Q: The target is an ATP-cone domain-containing protein from Candidatus Jorgensenbacteria, and the binder is a nanobody. Both are numbered sequentially along the chain shown, not by an antibody scheme.
Target sequence: MAHLVIKRDGTQEPFDVGKIRHAIEAAAMEAKLSGERVAELVRDVSAVALECAGGRDEISTTELRDAILKELDVVEPFAAEAWRQHDRARRSWV
Starting nanobody: DVQLQASGGGSVQAGGSLRLSCVASQNISSFIFMGWYRQVPGSQRERVALILRSGPILAGSVEGRFTISRDNAKNSIYLQMNNLKPEDSAVYYCRAYSGNTYWGQGTQVTVSS

The two are predicted to dock like this:
């Protein structure tokens, strides 16, 4: 399990699955998905993110974001686009 | 209640190839991900490859040499292992994740110099 996340500016912070879940939730809500679908995405996509971070000491926010977005593109493209729009406007949820 | 059957292991010379198969007892499209892991005695299982809905991810140590693929019609995933090295020798296990984790029985891969 990665212990650290390497942010875009090179700084480090502890890996926090709660931040990942909140980011997925926010993207899904912005995409106007039902509460049930939001919960499903949070559960399923966060499990993918956790597995991607497993077996290593650190993971970059870029790598983590890219894995999450690739999965969202397949299962809920509007949530993936909501996330990308947020990144452009606010620099990152993650 | 999900059963996974791994097969295709064996002994090969270094530089050789093997293809592992894992057959699931239900539609594999229902899993969030599947993957291949390997273990040598006295060590923890090491992730070798994942196959996500969005595509494959390989461990760095096998990237360029191994390929993971999925055949939904056969409820199977495969690990094509090329240019095998002695350090690839291990018991290989397949895994499926749906919120619960399911493990197949291992298949032994032995690579001799």
């Amino acid at each position: 399990m990665a212990h650290l996340v390497i942010k875009r500016d090179g700084t480090q912070e502890p890996f926090d699955v709660g931040k990942i879940r909140h980011a997925i939730e926010a993207a899904a809500m912005e995409a106007k998905l039902s509460g049930e679908r939001v919960a499903e995405l949070v559960r399923d996509v966060s499990a993918v993110a956790l597995e991607c971070a497993g077996g290593r000491d650190e993971i970059s926010t870029t790598e983590l974001r890219d894995a999450i977005l690739k999965e969202l593109d397949v299962v809920e493209p509007f949530a993936a686009e909501a996330w990308r729009q947020h990144d452009r406007a606010r620099r990152s949820w993650v | 209640d999900v059963q996974l059957q791994a097969s295709g292991g064996g002994s090969v010379q270094a530089g050789g190839s093997l293809r592992l198969s894992c057959v699931a007892s239900q539609n594999i499209s229902s899993f969030i991900f599947m993957g291949w892991y390997r273990q040598v005695p006295g060590s923890q299982r090491e992730r070798v490859a994942l196959i996500l809905r969005s595509g494959p991810i390989l461990a760095g140590s096998v990237e360029g040499r191994f390929t993971i693929s999925r055949d939904n019609a056969k409820n199977s995933i495969y690990l094509q292992m090329n240019n095998l090295k002695p350090e690839d020798s291990a018991v290989y296990y397949c895994r499926a994740y749906s919120g619960n984790t399911y493990w197949g029985q291992g298949t032994q891969v032995t690579v001799s110099s």
Where does the nanobody sit?

A: It covers a helical face of the target running from Arg43 to Ala53 and from Glu63 to Val75, plus the loop Gly54 to Arg56. The face mixes acidic residues (Asp44, Glu51, Asp66, Glu71) with small nonpolar ones (Ala47, Val48, Val74). Binder Arg47 and Arg95 form salt bridges with target Glu51, Leu52 lies on Val48, and Ser54 reaches Lys70 and Glu71. The structures and the effects of the edits are computational predictions, the effects being judged from interface scores; none of them was measured by experiment.

Q: Start with Ile57His in CDR2. Ile57 only grazes target Cys52. What does the edit do?

A: The variant scores above the parent, so His57 is carried forward. The new side chain rests more fully against Cys52. That contact may help, though one edit can't show how much.

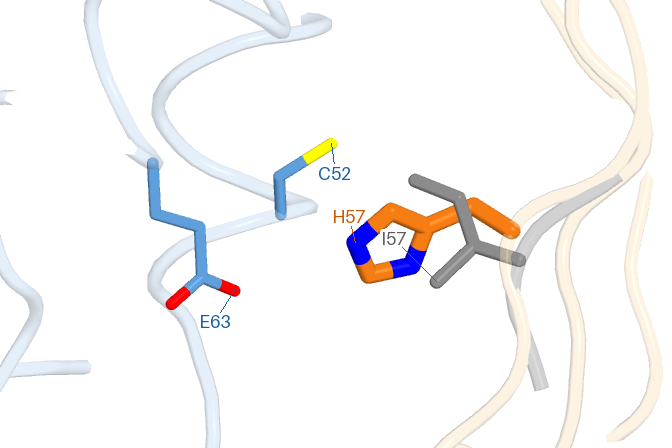
Close-up of Ile57His, with the old side chain in gray, the new one in orange, and target Cys52 and Glu63 in blue. Each close-up shows one of several predicted models, with close polar atoms joined by dashes; the discussion ignores those that don't recur across predictions.

Q: Next is Ser54Met, also in CDR2. Ser54 packs against target Lys70 and Glu71 and hydrogen-bonds to Glu71 through both side chain and backbone. Does methionine work there?

A: It scores far below the parent, which stays unchanged. No dependable placement emerges, so there are no new contacts to read. Methionine is bulkier and can't replace serine's side-chain hydrogen bond, which probably hurts beside charged residues.

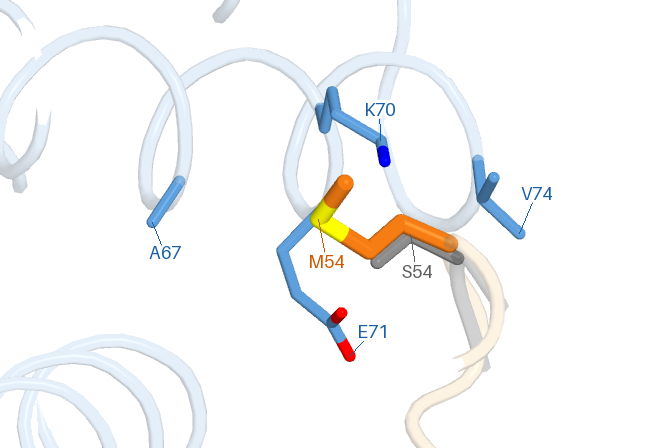
Ser54Met laid onto the earlier design's pose, near target Ala67, Lys70, Glu71 and Val74.

Q: Now three edits together: Phe33Glu/Leu50Tyr/Ser54Asn. Phe33 in CDR1 and Leu50 in CDR2 both pack on target Glu51, while Ser54 holds Lys70 and Glu71. How does the trio do?

A: Far below the parent, and the parent stands. The model again finds no pose it can trust. Glu33 would put a negative charge near the target's own Glu51, a likely handicap, but the trio can't be separated, so neither Tyr50 nor Asn54 is judged by it.

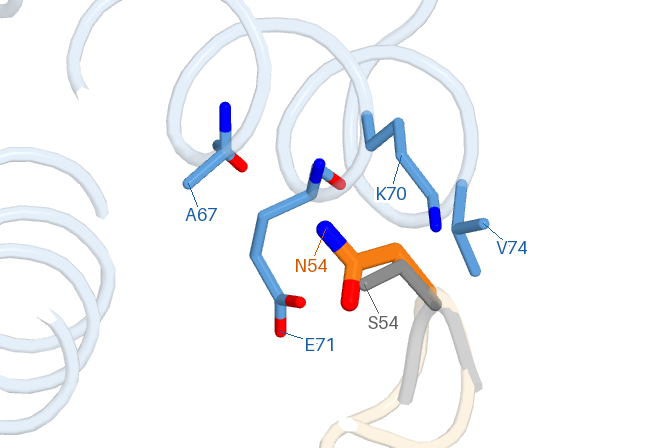
Ser54Asn laid onto the earlier design's pose, near target Ala67, Lys70, Glu71 and Val74.

Q: Leu52Ile is a subtle edit in CDR2, where Leu52 packs on target Val48. Does the shape of the side chain matter?

A: It seems to here: the variant scores below the parent and is dropped. Ile52 still packs on Val48 and adds Glu71, while binder Leu50 picks up Cys52. The contacts grow, so they don't explain the loss.

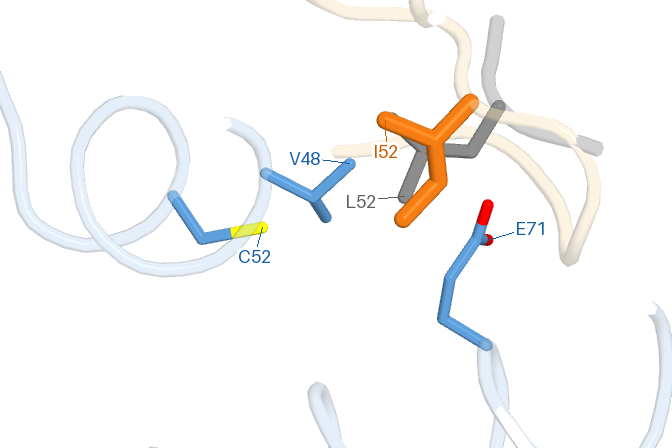
Close-up of Leu52Ile beside target Val48, Cys52 and Glu71.

Q: In CDR3, Tyr97 packs on target Ala47. What about Tyr97Trp?

A: This one lands far below the parent, which is kept. Trp97 still covers Ala47, but elsewhere binder Arg47 loses its hydrogen bond to the backbone of target Gly54, and binder Ser54 loses its backbone hydrogen bond to Glu71 and its packing there. The larger ring may disturb the fit around it.

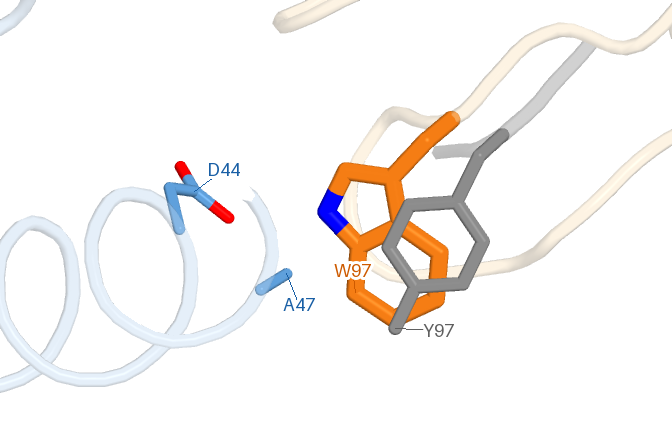
Close-up of Tyr97Trp beside target Asp44 and Ala47.

Q: Leu50Phe enlarges a CDR2 side chain that packs on target Glu51. Is bigger better?

A: Not by this prediction; it scores below the parent, and Leu50 remains. Phe50 touches both Glu51 and Cys52, and binder Arg47 strengthens its hold on Glu51 and Gly54. Yet binder Ser54 loses both hydrogen bonds to Glu71 and its packing there. The added bulk may cost more at Ser54 than it earns.

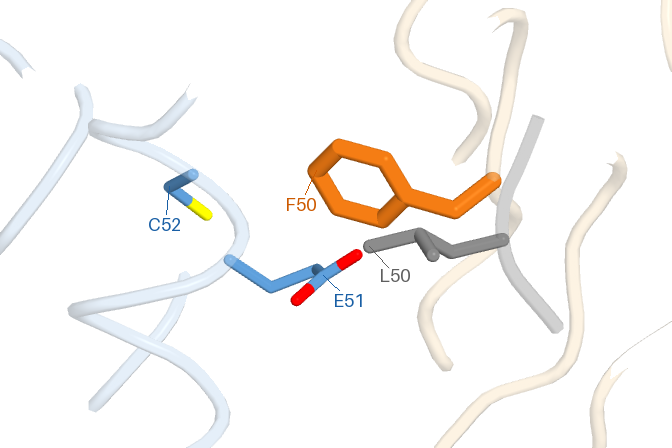
Close-up of Leu50Phe beside target Glu51 and Cys52.

Q: Arg53 in CDR2 packs on target Val75. Would Arg53Met, which keeps a long side chain but drops the charge, do as well?

A: No, it falls far below the parent, and Arg53 stays. Met53 packs on both Val74 and Val75, but the whole pose shifts. The likely reason is the lost positive charge, since acidic residues such as Asp44 and Glu71 lie nearby.

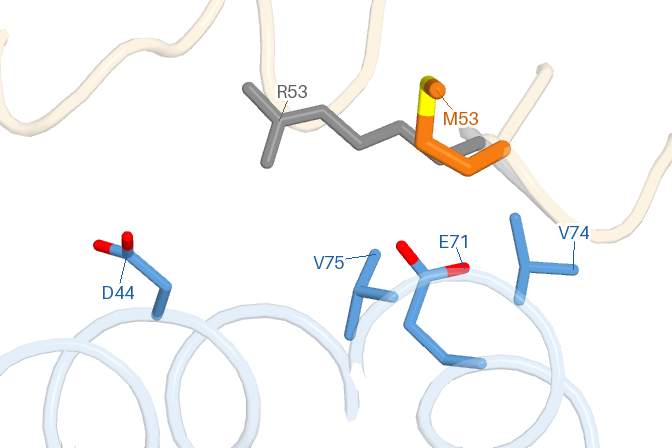
Close-up of Arg53Met beside target Asp44, Glu71, Val74 and Val75.

Q: Back to position 57, where His57 now packs on target Cys52. What does His57Ser change?

A: Very little: the variant scores level with the parent, and His57 is retained. Ser57 has no steady contact with the target. The Cys52 contact therefore seems to contribute little, which leaves the earlier gain from histidine largely unexplained.

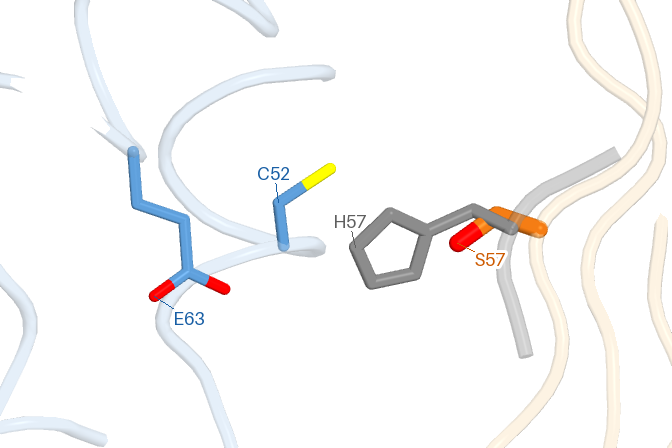
Close-up of His57Ser beside target Cys52 and Glu63.

Q: Ser54Gly strips away the side chain that packs on target Lys70 and Glu71 and hydrogen-bonds to Glu71. Is the backbone enough?

A: Apparently not, as the variant scores below the parent and isn't adopted. The binder's new Gly54 keeps the backbone hydrogen bond to Glu71, and binder Arg53 adds one of its own, but the serine side chain's contacts are gone. Binder Arg47 also ends up near target Arg56, an unhelpful pairing of like charges.

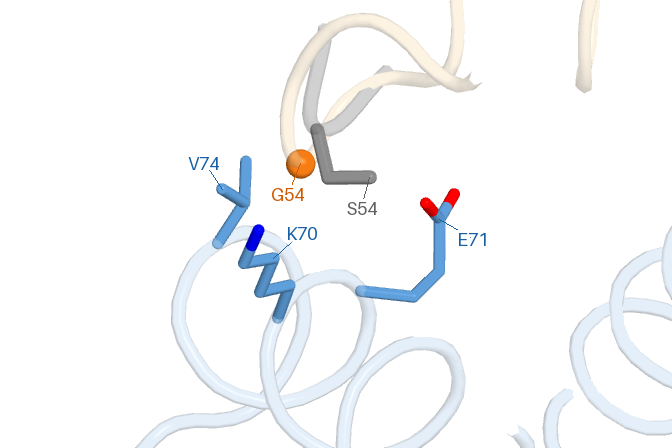
Close-up of Ser54Gly beside target Lys70, Glu71 and Val74.

Q: Another trio: Phe33Tyr/Arg95Tyr/Tyr97Phe. Phe33 packs on target Glu51, Arg95 in CDR3 forms a salt bridge with that same Glu51, and Tyr97 packs on Ala47. What happens?

A: The combination scores far below the parent, so none of it is kept, and no reliable pose appears. Losing the positive charge of Arg95 opposite Glu51 is a plausible cause, but the other two edits can't be cleared or blamed.

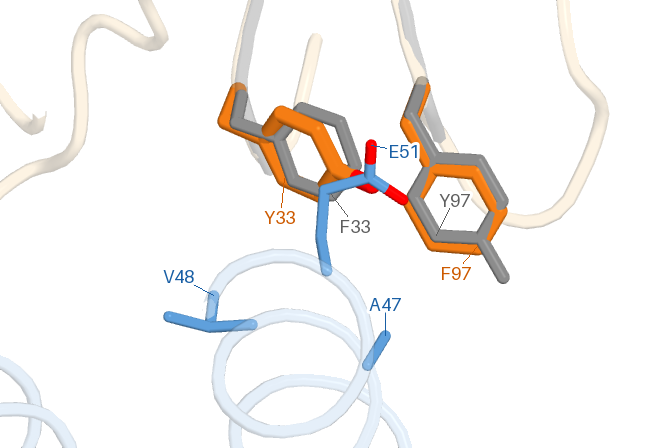
Phe33Tyr and Tyr97Phe laid onto the earlier design's pose, near target Ala47, Val48 and Glu51.

Q: And Leu52Tyr/Arg53Ile/Tyr97Phe? Leu52 packs on target Val48, Arg53 on Val75, and Tyr97 on Ala47.

A: Far below again, with no convincing pose; the parent is unchanged. Arg53Ile removes a charge, as Arg53Met did, so it may be part of the problem. Tyr52 and Phe97 can't be judged from this combination.

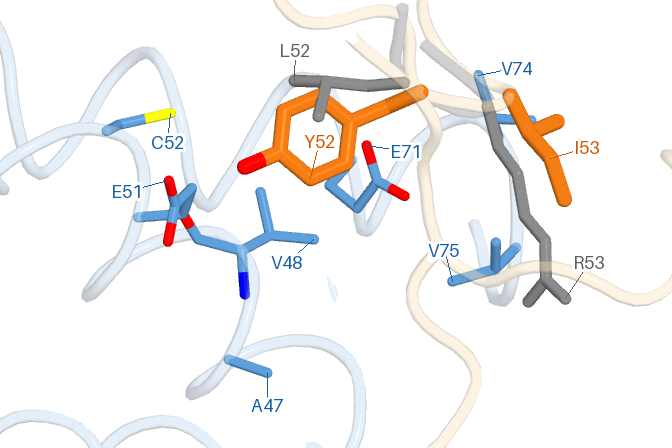
Leu52Tyr and Arg53Ile laid onto the earlier design's pose, near target Ala47, Val48, Glu51, Cys52, Glu71, Val74 and Val75.

Q: Leu52Phe puts a plain aromatic ring where leucine packs on target Val48. How does it fare?

A: It scores above the parent, and Phe52 is carried forward. The ring packs on Val48 and Cys52, and binder Arg53 gains a salt bridge with target Asp44. A broader nonpolar surface probably suits Val48 and Cys52.

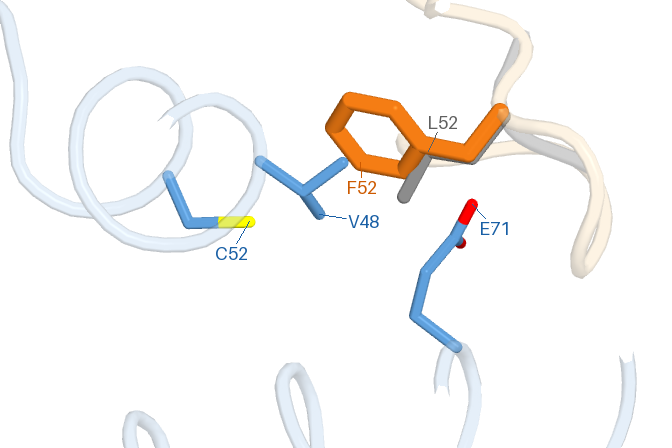
Close-up of Leu52Phe beside target Val48, Cys52 and Glu71.

Q: With Phe52 in place, Ser54Met can be asked again. Ser54 still packs on target Lys70 and Glu71 and hydrogen-bonds to Glu71. Does the new neighbor change the answer?

A: It doesn't; the variant is far below the parent, which keeps Ser54. The binder adopts a different pose, in which Met54 only skims Glu51. As before, a bulkier side chain without serine's hydrogen bonding seems a poor match.

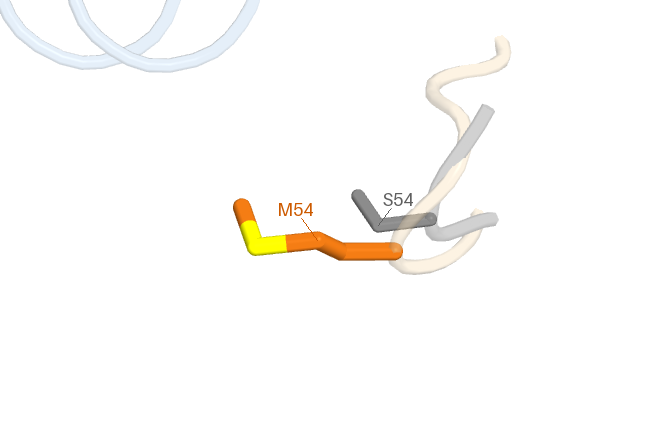
Ser54Met with the old binder laid onto the new pose, where no target residue is close enough to be drawn.

Q: Three CDR2 edits now come together: Leu50Ala/Phe52Ile/His57Val. Leu50 packs on target Glu51, Phe52 on Val48 and Cys52, and His57 makes only slight contact with Cys52 and Glu63. What is the result?

A: Together they score above the parent, and all three are carried forward. Ala50 still packs on Glu51, Ile52 reaches Val48, Glu51 and Cys52, and Val57 packs on Cys52. Binder Phe33 gains Ala47 and Val48, and Tyr37 packs on Glu51. In exchange, Arg53 loses its salt bridge with Asp44, and Ser54 its hydrogen bonds to Glu71. The smaller Ala50 may make room for closer packing, but no single edit can claim the gain.

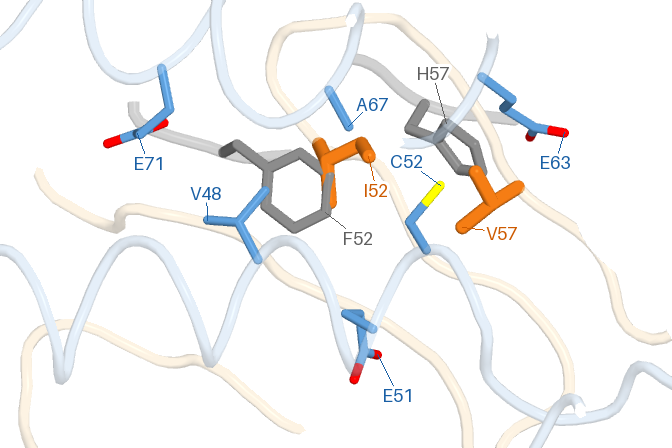
Close-up of Phe52Ile and His57Val beside target Val48, Glu51, Cys52, Glu63, Ala67 and Glu71.

Q: Arg95Glu reverses the charge of the CDR3 residue that forms a salt bridge with target Glu51. What follows?

A: The variant scores far below the parent, Arg95 is kept, and no trustworthy pose is found. Two negative charges would now face each other, which likely repels.

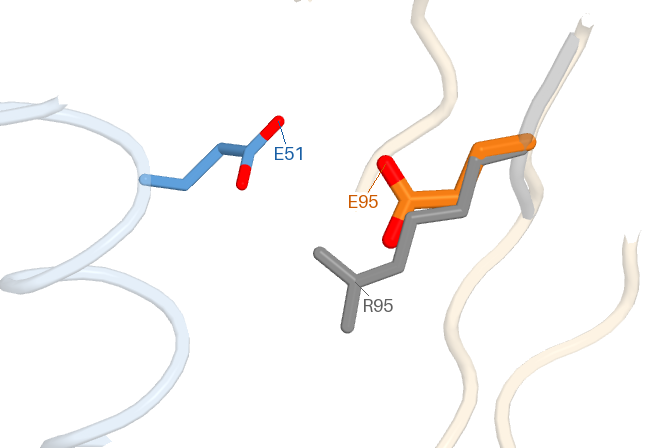
Arg95Glu laid onto the earlier design's pose, near target Glu51.

Q: What about Leu58Ile in CDR2, where Leu58 just brushes target Arg56?

A: The two score about level, and the parent keeps Leu58. Ile58 has no steady target contact, and binder Tyr37 and Arg47 lose packing on Glu51. Swapping similar nonpolar side chains at a spot with so little contact probably matters little.

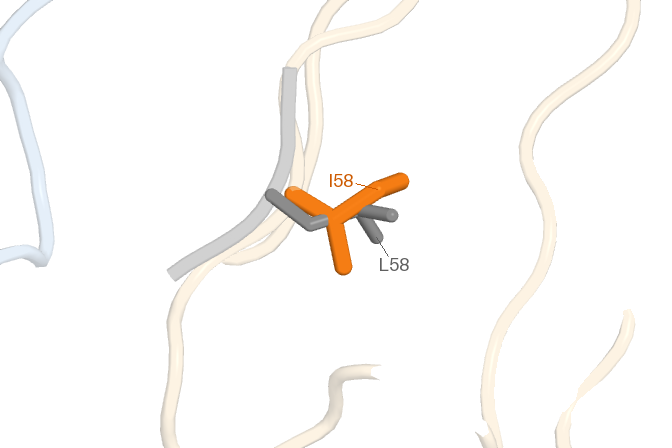
Close-up of Leu58Ile, where no target residue is close enough to be drawn.

Q: Which design comes out best?

A: The one that took on Leu50Ala/Phe52Ile/His57Val. It scores far above the starting nanobody, differing from it by Ala50, Ile52 and Val57, and its interface is predicted with confidence.
Final nanobody: DVQLQASGGGSVQAGGSLRLSCVASQNISSFIFMGWYRQVPGSQRERVAAIIRSGPVLAGSVEGRFTISRDNAKNSIYLQMNNLKPEDSAVYYCRAYSGNTYWGQGTQVTVSS

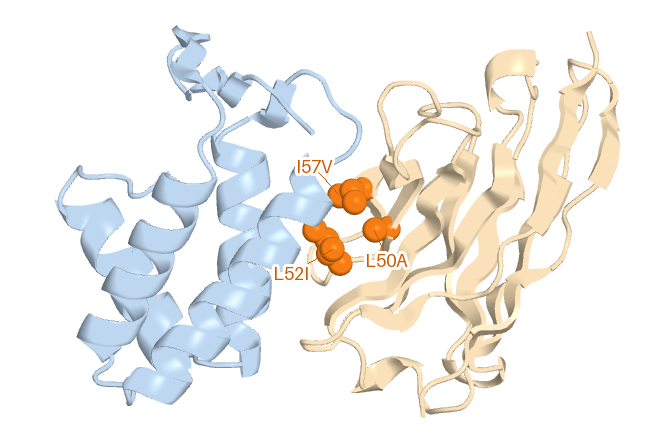
The whole final complex, with the target in pale blue, the binder in pale orange, and the side chains that differ from the start as orange spheres.

Q: So what does this target want from a binder?

A: The predictions favor positive charge facing its acidic residues. Arg95 should stay opposite Glu51, where reversing the charge fails badly, and binder Arg47 also holds Glu51 and the backbone of target Gly54. Arg53 should stay too: methionine alone fails there, and in the final model the arginine forms a salt bridge with Glu71.

Binder position 54 favors serine, small and polar, near Lys70. Glycine does worse, and methionine does much worse on two different parents; asparagine was tried only within a failing trio.

Position 52 wants a nonpolar side chain over Val48 and Cys52, but the choice seems to depend on its neighbors. Phenylalanine beats leucine, while isoleucine loses beside Leu50 yet belongs to the winning set with Ala50 and Val57. At position 50, extra bulk looks unwise, and alanine succeeds in that same set.

Tyr97 is best left alone, since tryptophan fails there, and in the final model the tyrosine hydrogen-bonds to Asp44. Phe33 packs on Ala47, Val48 and Glu51, though its replacements were only tried in combinations. Positions 57 and 58 look more forgiving. Above all, the predictions advise against negative charge facing Glu51, and against trading Arg53 or Ser54 for greasy side chains.